Side-chain swaps in a minibinder against a Flavobacteriales DUF4280 protein

The target was a DUF4280 domain-containing protein from Flavobacteriales, and the sequence used may represent one domain of it. Its site consisted mostly of loops, with a short stretch of strand, and mixed prolines and other nonpolar residues with a few charged ones.

Target sequence: MPQEITETAKLQCDQGTITTALKVTSQQFAKINNKLQATEEDKQANVNIMPFGQCKLKPTTSGYLPCMPAPIKWENTSFSTIDGKKELNSASCIQCAIGGKITFTDTGGNDFVSSETE

Starting minibinder, 72 residues: RWAEIKRRLGVQGMKTAALAEMSSANKARFGQRVHAVANELDDQGLSTKEIMERVAEAEEEIVLEILAEMEQ

Predicted complex (target, then binder):
Amino acid sequence: MPQEITETAKLQCDQGTITTALKVTSQQFAKINNKLQATEEDKQANVNIMPFGQCKLKPTTSGYLPCMPAPIKWENTSFSTIDGKKELNSASCIQCAIGGKITFTDTGGNDFVSSETE
Amino acid sequence: RWAEIKRRLGVQGMKTAALAEMSSANKARFGQRVHAVANELDDQGLSTKEIMERVAEAEEEIVLEILAEMEQ
């Protein structure tokens, strides 16, 4: 069952070298465990989605170029909305126009509580 | 000479070499322009695959624009 996504959820790009935390700016009302819920509008490079270290699609002789994220739009969003914006869930993903696929590695919430007590 | 680098290494090699020489600010400018192209294409209703293909083509022009600005 997909879980809700809040700020501090960890993102991974399949072409990146580090994970980063999602920042929520699309709305300021709906929270889970005192963390703002993410929506499909939380997709802006360097605002909501931070660089994933280096990009393996841009190799150099000494390594890789820095991640320059270009997220297009969230896919596999929830039907539920906050202020007319679809909520994100743990199955949601966003493609980077450079070529990487960005997915969640952590929902930002209390995943262990959900899987154990509920 | 970027034209010679493109001829020897192809367009991908030229793009990578040029980006490697850019300052952090110019790399950020490149990323901003790529993102703007992707958003414009999304507004036109292109698929994600089409957007990625078109962005790859636009990267050369964006790189050359930034290089020209650096040499003013």

All structures and outcomes here were computed, and none was checked by experiment. Each mutant carried one swap and was compared with the working design, the best sequence up to that point.

The first mutant, F30W, enlarged a ring on binder helix 3 that rested against the target's Met68. It was computed to be unfavorable. No reliable pose emerged, so a lack of room for tryptophan is only a guess.

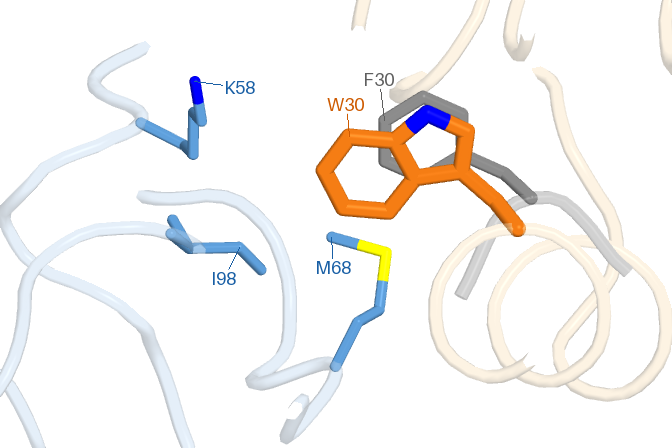
F30W near target Lys58, Met68 and Ile98, with the old side chain in gray, the new one in orange and target residues in blue. These views use one predicted model apiece and draw its polar contacts as dashes; the text follows the consensus of the predictions, so the two can differ.

On binder helix 4, M52W replaced a methionine lying against the target's Ala97 and Gly99. The prediction was unfavorable, and the binder could not be placed with confidence. Such small target residues leave a surface close to the backbone, which a flexible chain may follow better than a rigid ring.

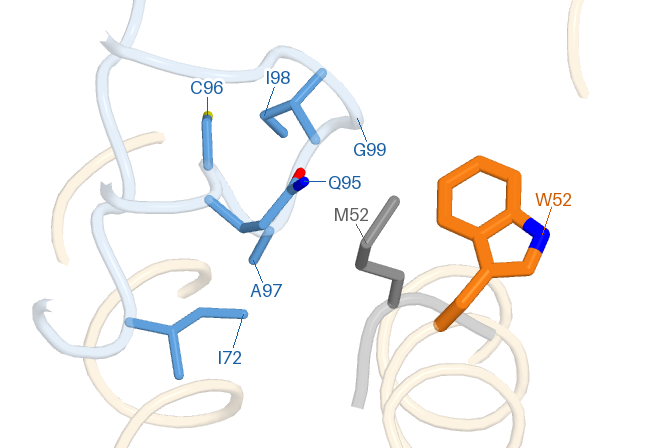
M52W laid onto the earlier design's pose, with target Gln95, Ala97 and Gly99.

The binder's His35, on helix 3, touched target Ala45, Ala70 and Pro71 and hydrogen-bonded to the Pro71 backbone. The swap H35W was computed to be unfavorable. The pose was uncertain, though tryptophan may have been too bulky to keep that bond.

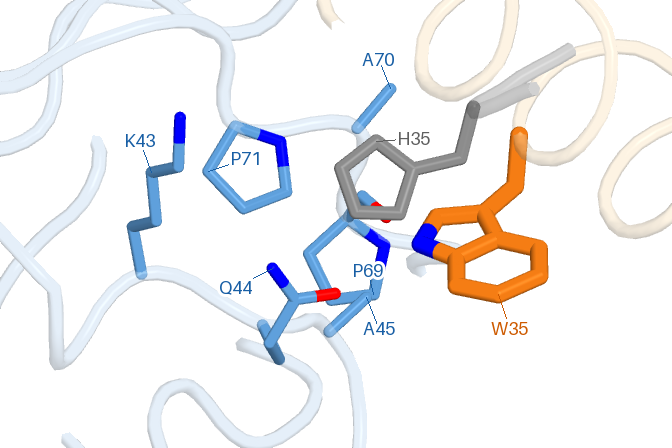
H35W among target Ala45, Ala70 and Pro71.

E59W removed a helix 4 glutamate that formed a salt bridge with the target's Lys58. This came out unfavorable in the calculation, with no dependable model of the complex. Losing the charge pair was a plausible cause.

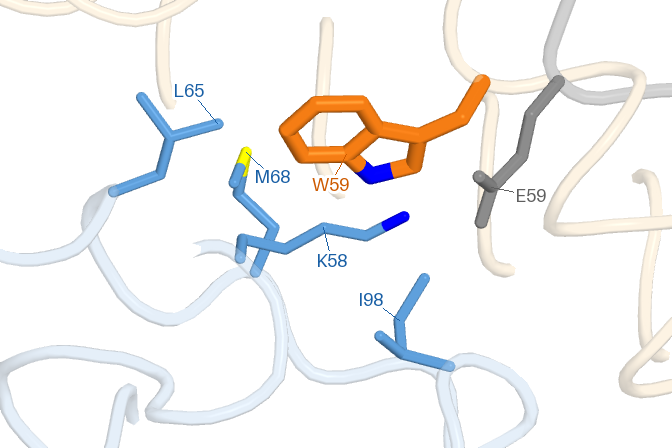
E59W beside target Lys58, Leu65, Met68 and Ile98.

H35Q put a flexible amide in place of the binder histidine that sat against target Ala45, Ala70 and Pro71. The swap was computed to be favorable, and this mutant became the working design. Gln35 kept the bond to the Pro71 backbone and added hydrogen bonds to target Gln44 and the backbones of Lys43 and Ala45. Elsewhere, binder Leu19 and Lys27 reached target Met68, and binder Ala28 met target Asn46. A slender side chain that both donates and accepts hydrogen bonds probably suited the exposed backbone of these loops.

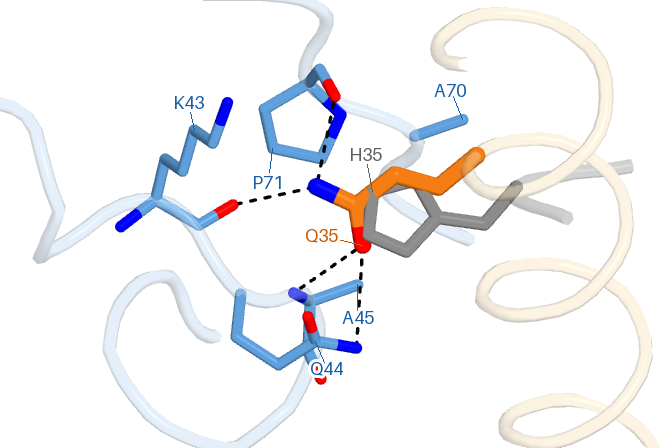
H35Q with target Lys43, Gln44, Ala45, Ala70 and Pro71.

In helix 2, L19D introduced an acid where leucine had leaned on the target's Leu65 and Met68. The computed effect was unfavorable. Asp19 touched target Leu65 and Pro66 but not Met68, and binder Gln32 and Gln35 both lost their bonds to the target's Ala45 backbone. A carboxylate gives up water at a cost, which this nonpolar patch was unlikely to repay.

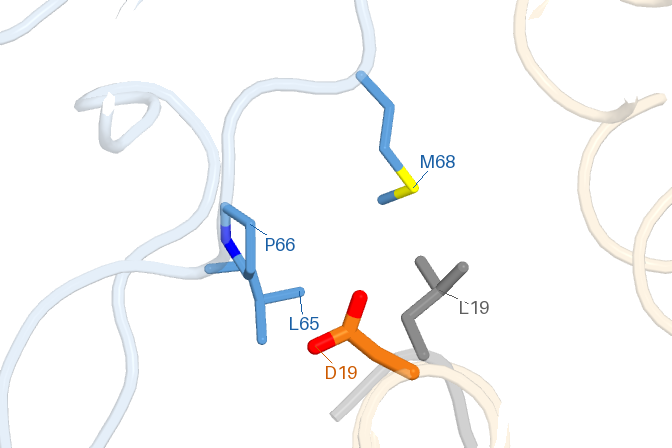
L19D next to target Leu65, Pro66 and Met68.

Q35I exchanged the binder glutamine, with its bonds to target Lys43, Gln44, Ala45 and Pro71, for a branched hydrocarbon. It was predicted to be unfavorable. Ile35 retained only a contact with target Ala70, and several contacts elsewhere disappeared, although binder Thr48 gained a hydrogen bond to target Glu75. The likely problem was that an isoleucine side chain cannot hydrogen-bond.

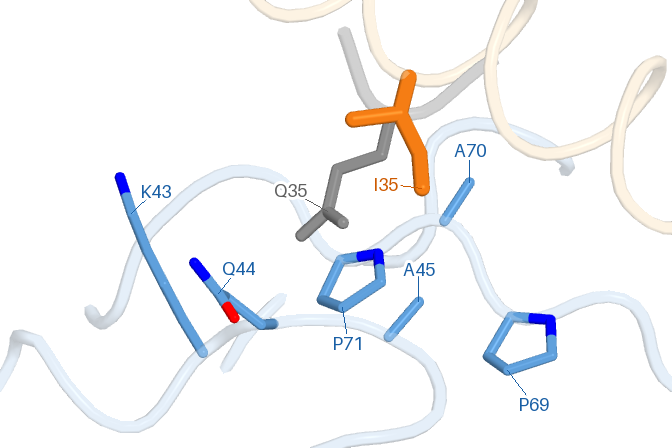
Q35I facing target Lys43, Gln44, Ala45, Ala70 and Pro71.

The binder's Ala20, on helix 2, only grazed target Leu65, and A20L lengthened it. The swap was computed to be about neutral and was not kept. Leu20 did settle against Leu65, which suggested that more nonpolar contact at this spot was worth little.

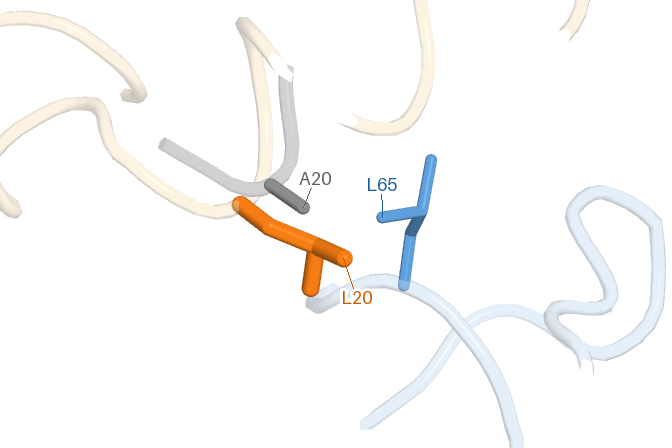
A20L alongside target Leu65.

Q35F set an aromatic ring where the binder's glutamine had linked the target loops carrying Ala45 and Pro71. The computed outcome was strongly unfavorable. No trustworthy pose was available to explain it, but phenylalanine added bulk while removing the polar groups, and both may have mattered.

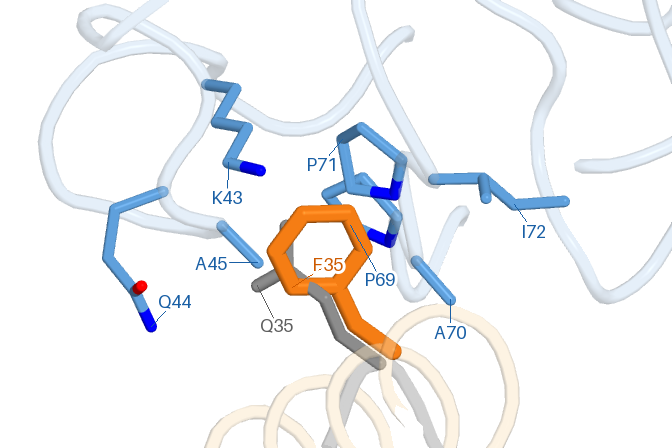
Q35F laid onto the earlier design's pose, with target Gln44, Ala45, Ala70 and Pro71.

One position earlier in helix 3, V34K replaced a valine in contact with the target's Ala70. This was computed to be highly unfavorable, and the binder's placement became uncertain. A long, charged side chain may have been hard to accommodate at a small nonpolar contact.

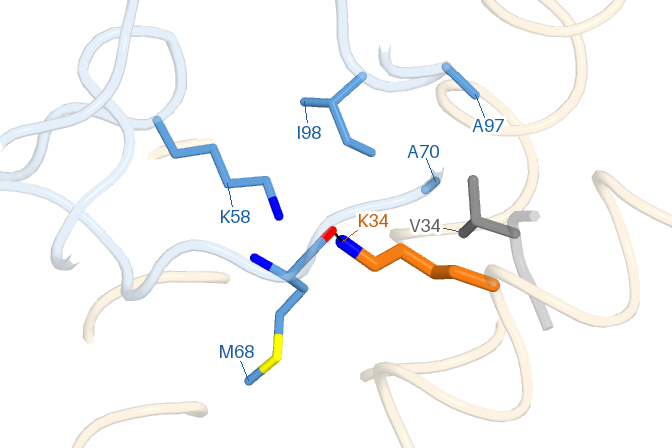
V34K amid target Lys58, Met68, Ala70, Ala97 and Ile98.

G31H added a side chain to helix 3 where glycine had lightly brushed target Met68, Pro69 and Ala70. The prediction was essentially unchanged, so glycine stayed. His31 lay against Met68 and Pro69 and hydrogen-bonded to the Pro69 backbone. Other contacts came and went, with binder Lys27 leaving target Pro66 and binder Gln32 losing its bond to target Ala45, so gains and losses may have cancelled.

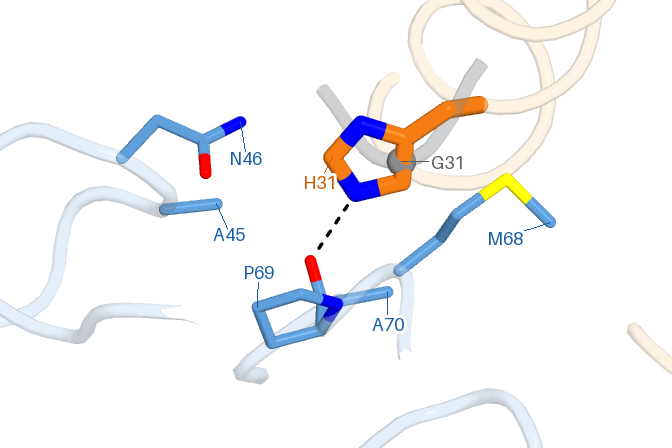
G31H by target Met68, Pro69 and Ala70.

D42K reversed the charge of a helix 3 aspartate that touched target Ile72 and formed a salt bridge with target Lys73. It was computed to be unfavorable by a wide margin. Lys42 still touched Ile72 and bonded to the target's Pro71 backbone, but the bridge was gone and the binder shifted, bringing its Lys27 and Phe30 onto target Leu65. Replacing attraction to Lys73 with repulsion probably drove the shift.

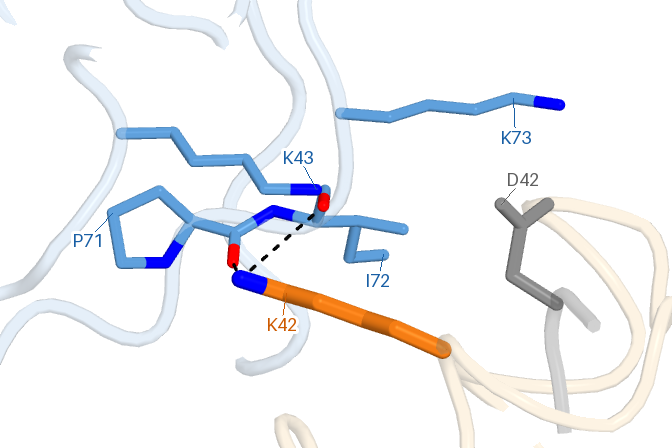
D42K with target Lys43, Pro71, Ile72 and Lys73.

Back on helix 2, T16N changed a threonine that rested on the target's Thr60. The computed result was favorable, and the swap joined H35Q in the working design. Asn16 contacted target Lys58 and Leu65 and hydrogen-bonded to the backbone of target Pro59. Binder Leu19 moved from target Met68 to Lys58, and binder Thr48 bonded to target Glu75, while the contacts that binder Lys27 and Ala28 had gained with H35Q were lost. A short amide reaching loop backbone was the likeliest benefit.

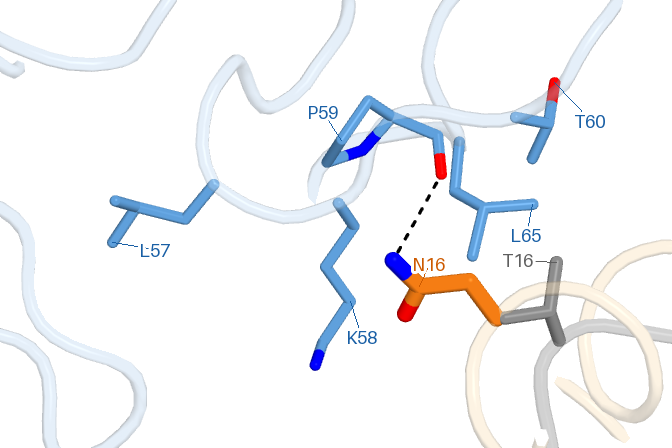
T16N against target Lys58, Pro59, Thr60 and Leu65.

E59M substituted an uncharged chain of similar length for the binder glutamate paired with target Lys58. The mutant was computed to be strongly unfavorable. Met59 made contact with target Lys58 and Ile98, while binder Leu19 lost its hold on Lys58. Together with E59W, this suggested that nonpolar contact could not stand in for the salt bridge.

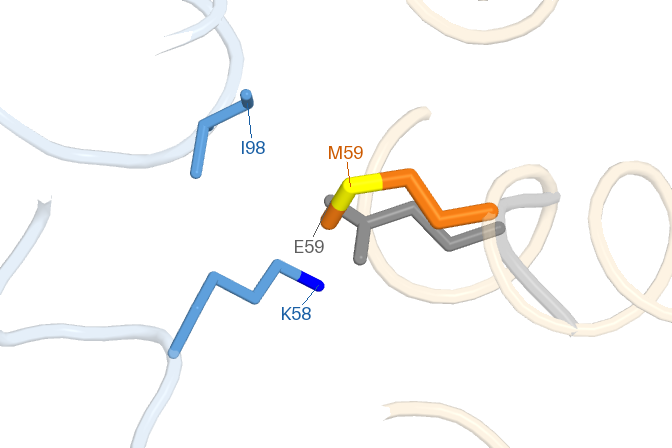
E59M near target Lys58 and Ile98.

In the working design at this stage, binder Gln35 touched target Ala70 and hydrogen-bonded only to the backbone of target Pro71. Swapping it for tyrosine, Q35Y, was unfavorable in the prediction. Tyr35 bonded to the target's Lys43 and Ala45 backbones and spread over Gln44, Ala45, Ala70 and Pro71. These plentiful contacts did not readily explain the result, though the missing bond to Pro71 may have counted for more.

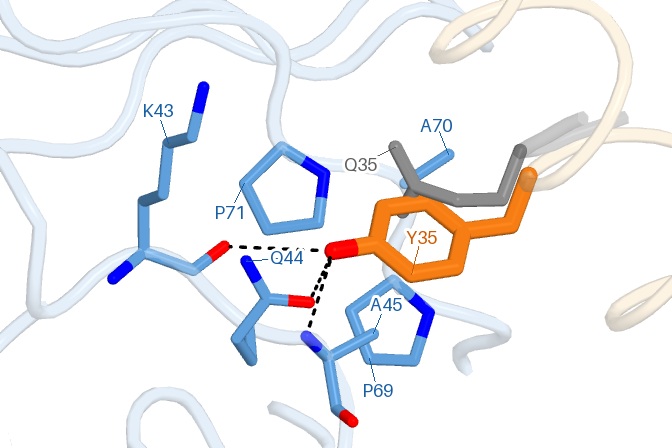
Q35Y among target Lys43, Gln44, Ala45, Ala70 and Pro71.

N16R placed arginine where the binder's asparagine met target Lys58, Leu65 and the Pro59 backbone. The calculation judged it very unfavorable. Arg16 touched Pro59 and Leu65 without the backbone bond, and binder Leu19 slipped from target Lys58 back to Met68. The lost bond and an extra positive charge near Lys58 could both have contributed.

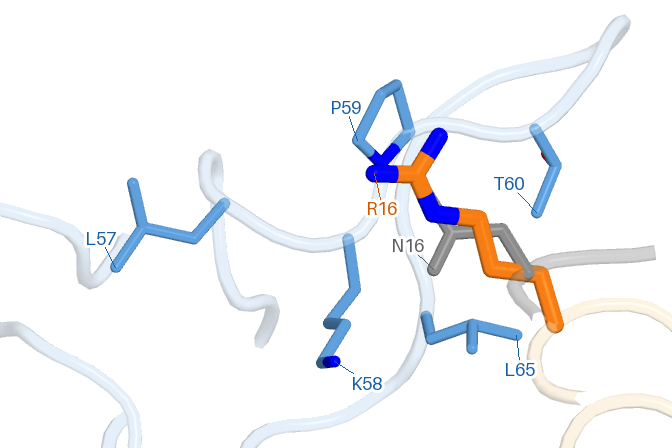
N16R beside target Lys58, Pro59, Thr60 and Leu65.

K15I replaced a helix 2 lysine whose positive charge lay close to that of target Lys58. It was computed to be favorable and was carried forward. Ile15 scarcely reached Lys58, so the gain probably came from relieving repulsion more than from any new packing.

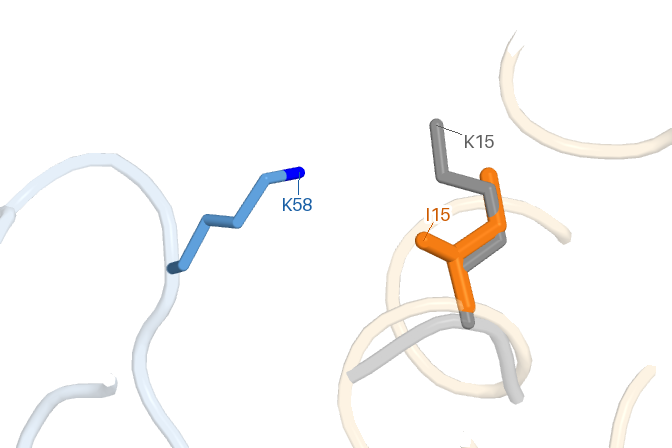
K15I with target Lys58.

The best design overall combined K15I, T16N and H35Q. It was computed to be far more favorable than the start, and its interface was predicted with confidence.

Final sequence: RWAEIKRRLGVQGMINAALAEMSSANKARFGQRVQAVANELDDQGLSTKEIMERVAEAEEEIVLEILAEMEQ

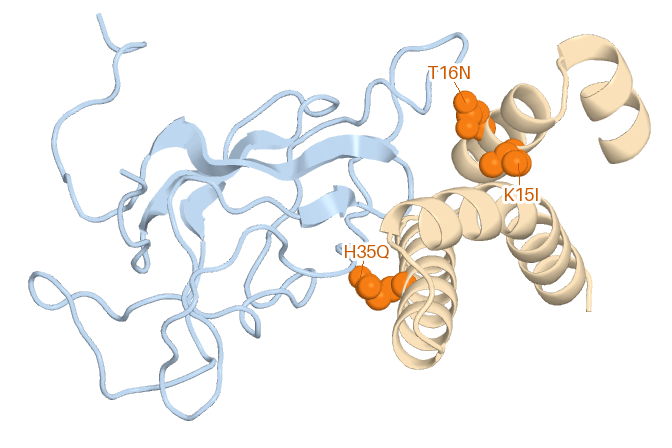
The whole final complex, with the target in pale blue, the binder in pale orange and the side chains that differ from the start as orange spheres.

Against this target, the predictions favored slim amides facing loop backbone, with binder Asn16 bonding to target Pro59 and binder Gln35 to target Pro71. They also favored acids opposite the target's lysines, binder Asp42 for Lys73 and binder Glu59 for Lys58, along with an uncharged residue at binder position 15. Nonpolar side chains carried much of the remaining modelled interface: binder Leu19 and Phe30 covered target Lys58, Leu65 and Met68, while binder Ile51, Met52 and Val55 covered target Ile72, Gln95, Ala97 and Gly99.

On the binder, the predictions argued against positive charge at positions 15, 16, 34 and 42, an acid at 19, a nonpolar residue at 59, tryptophan at 30 or 52, and isoleucine or a large aromatic ring at 35. The larger side chains tried at positions 20 and 31 added contact without any predicted benefit.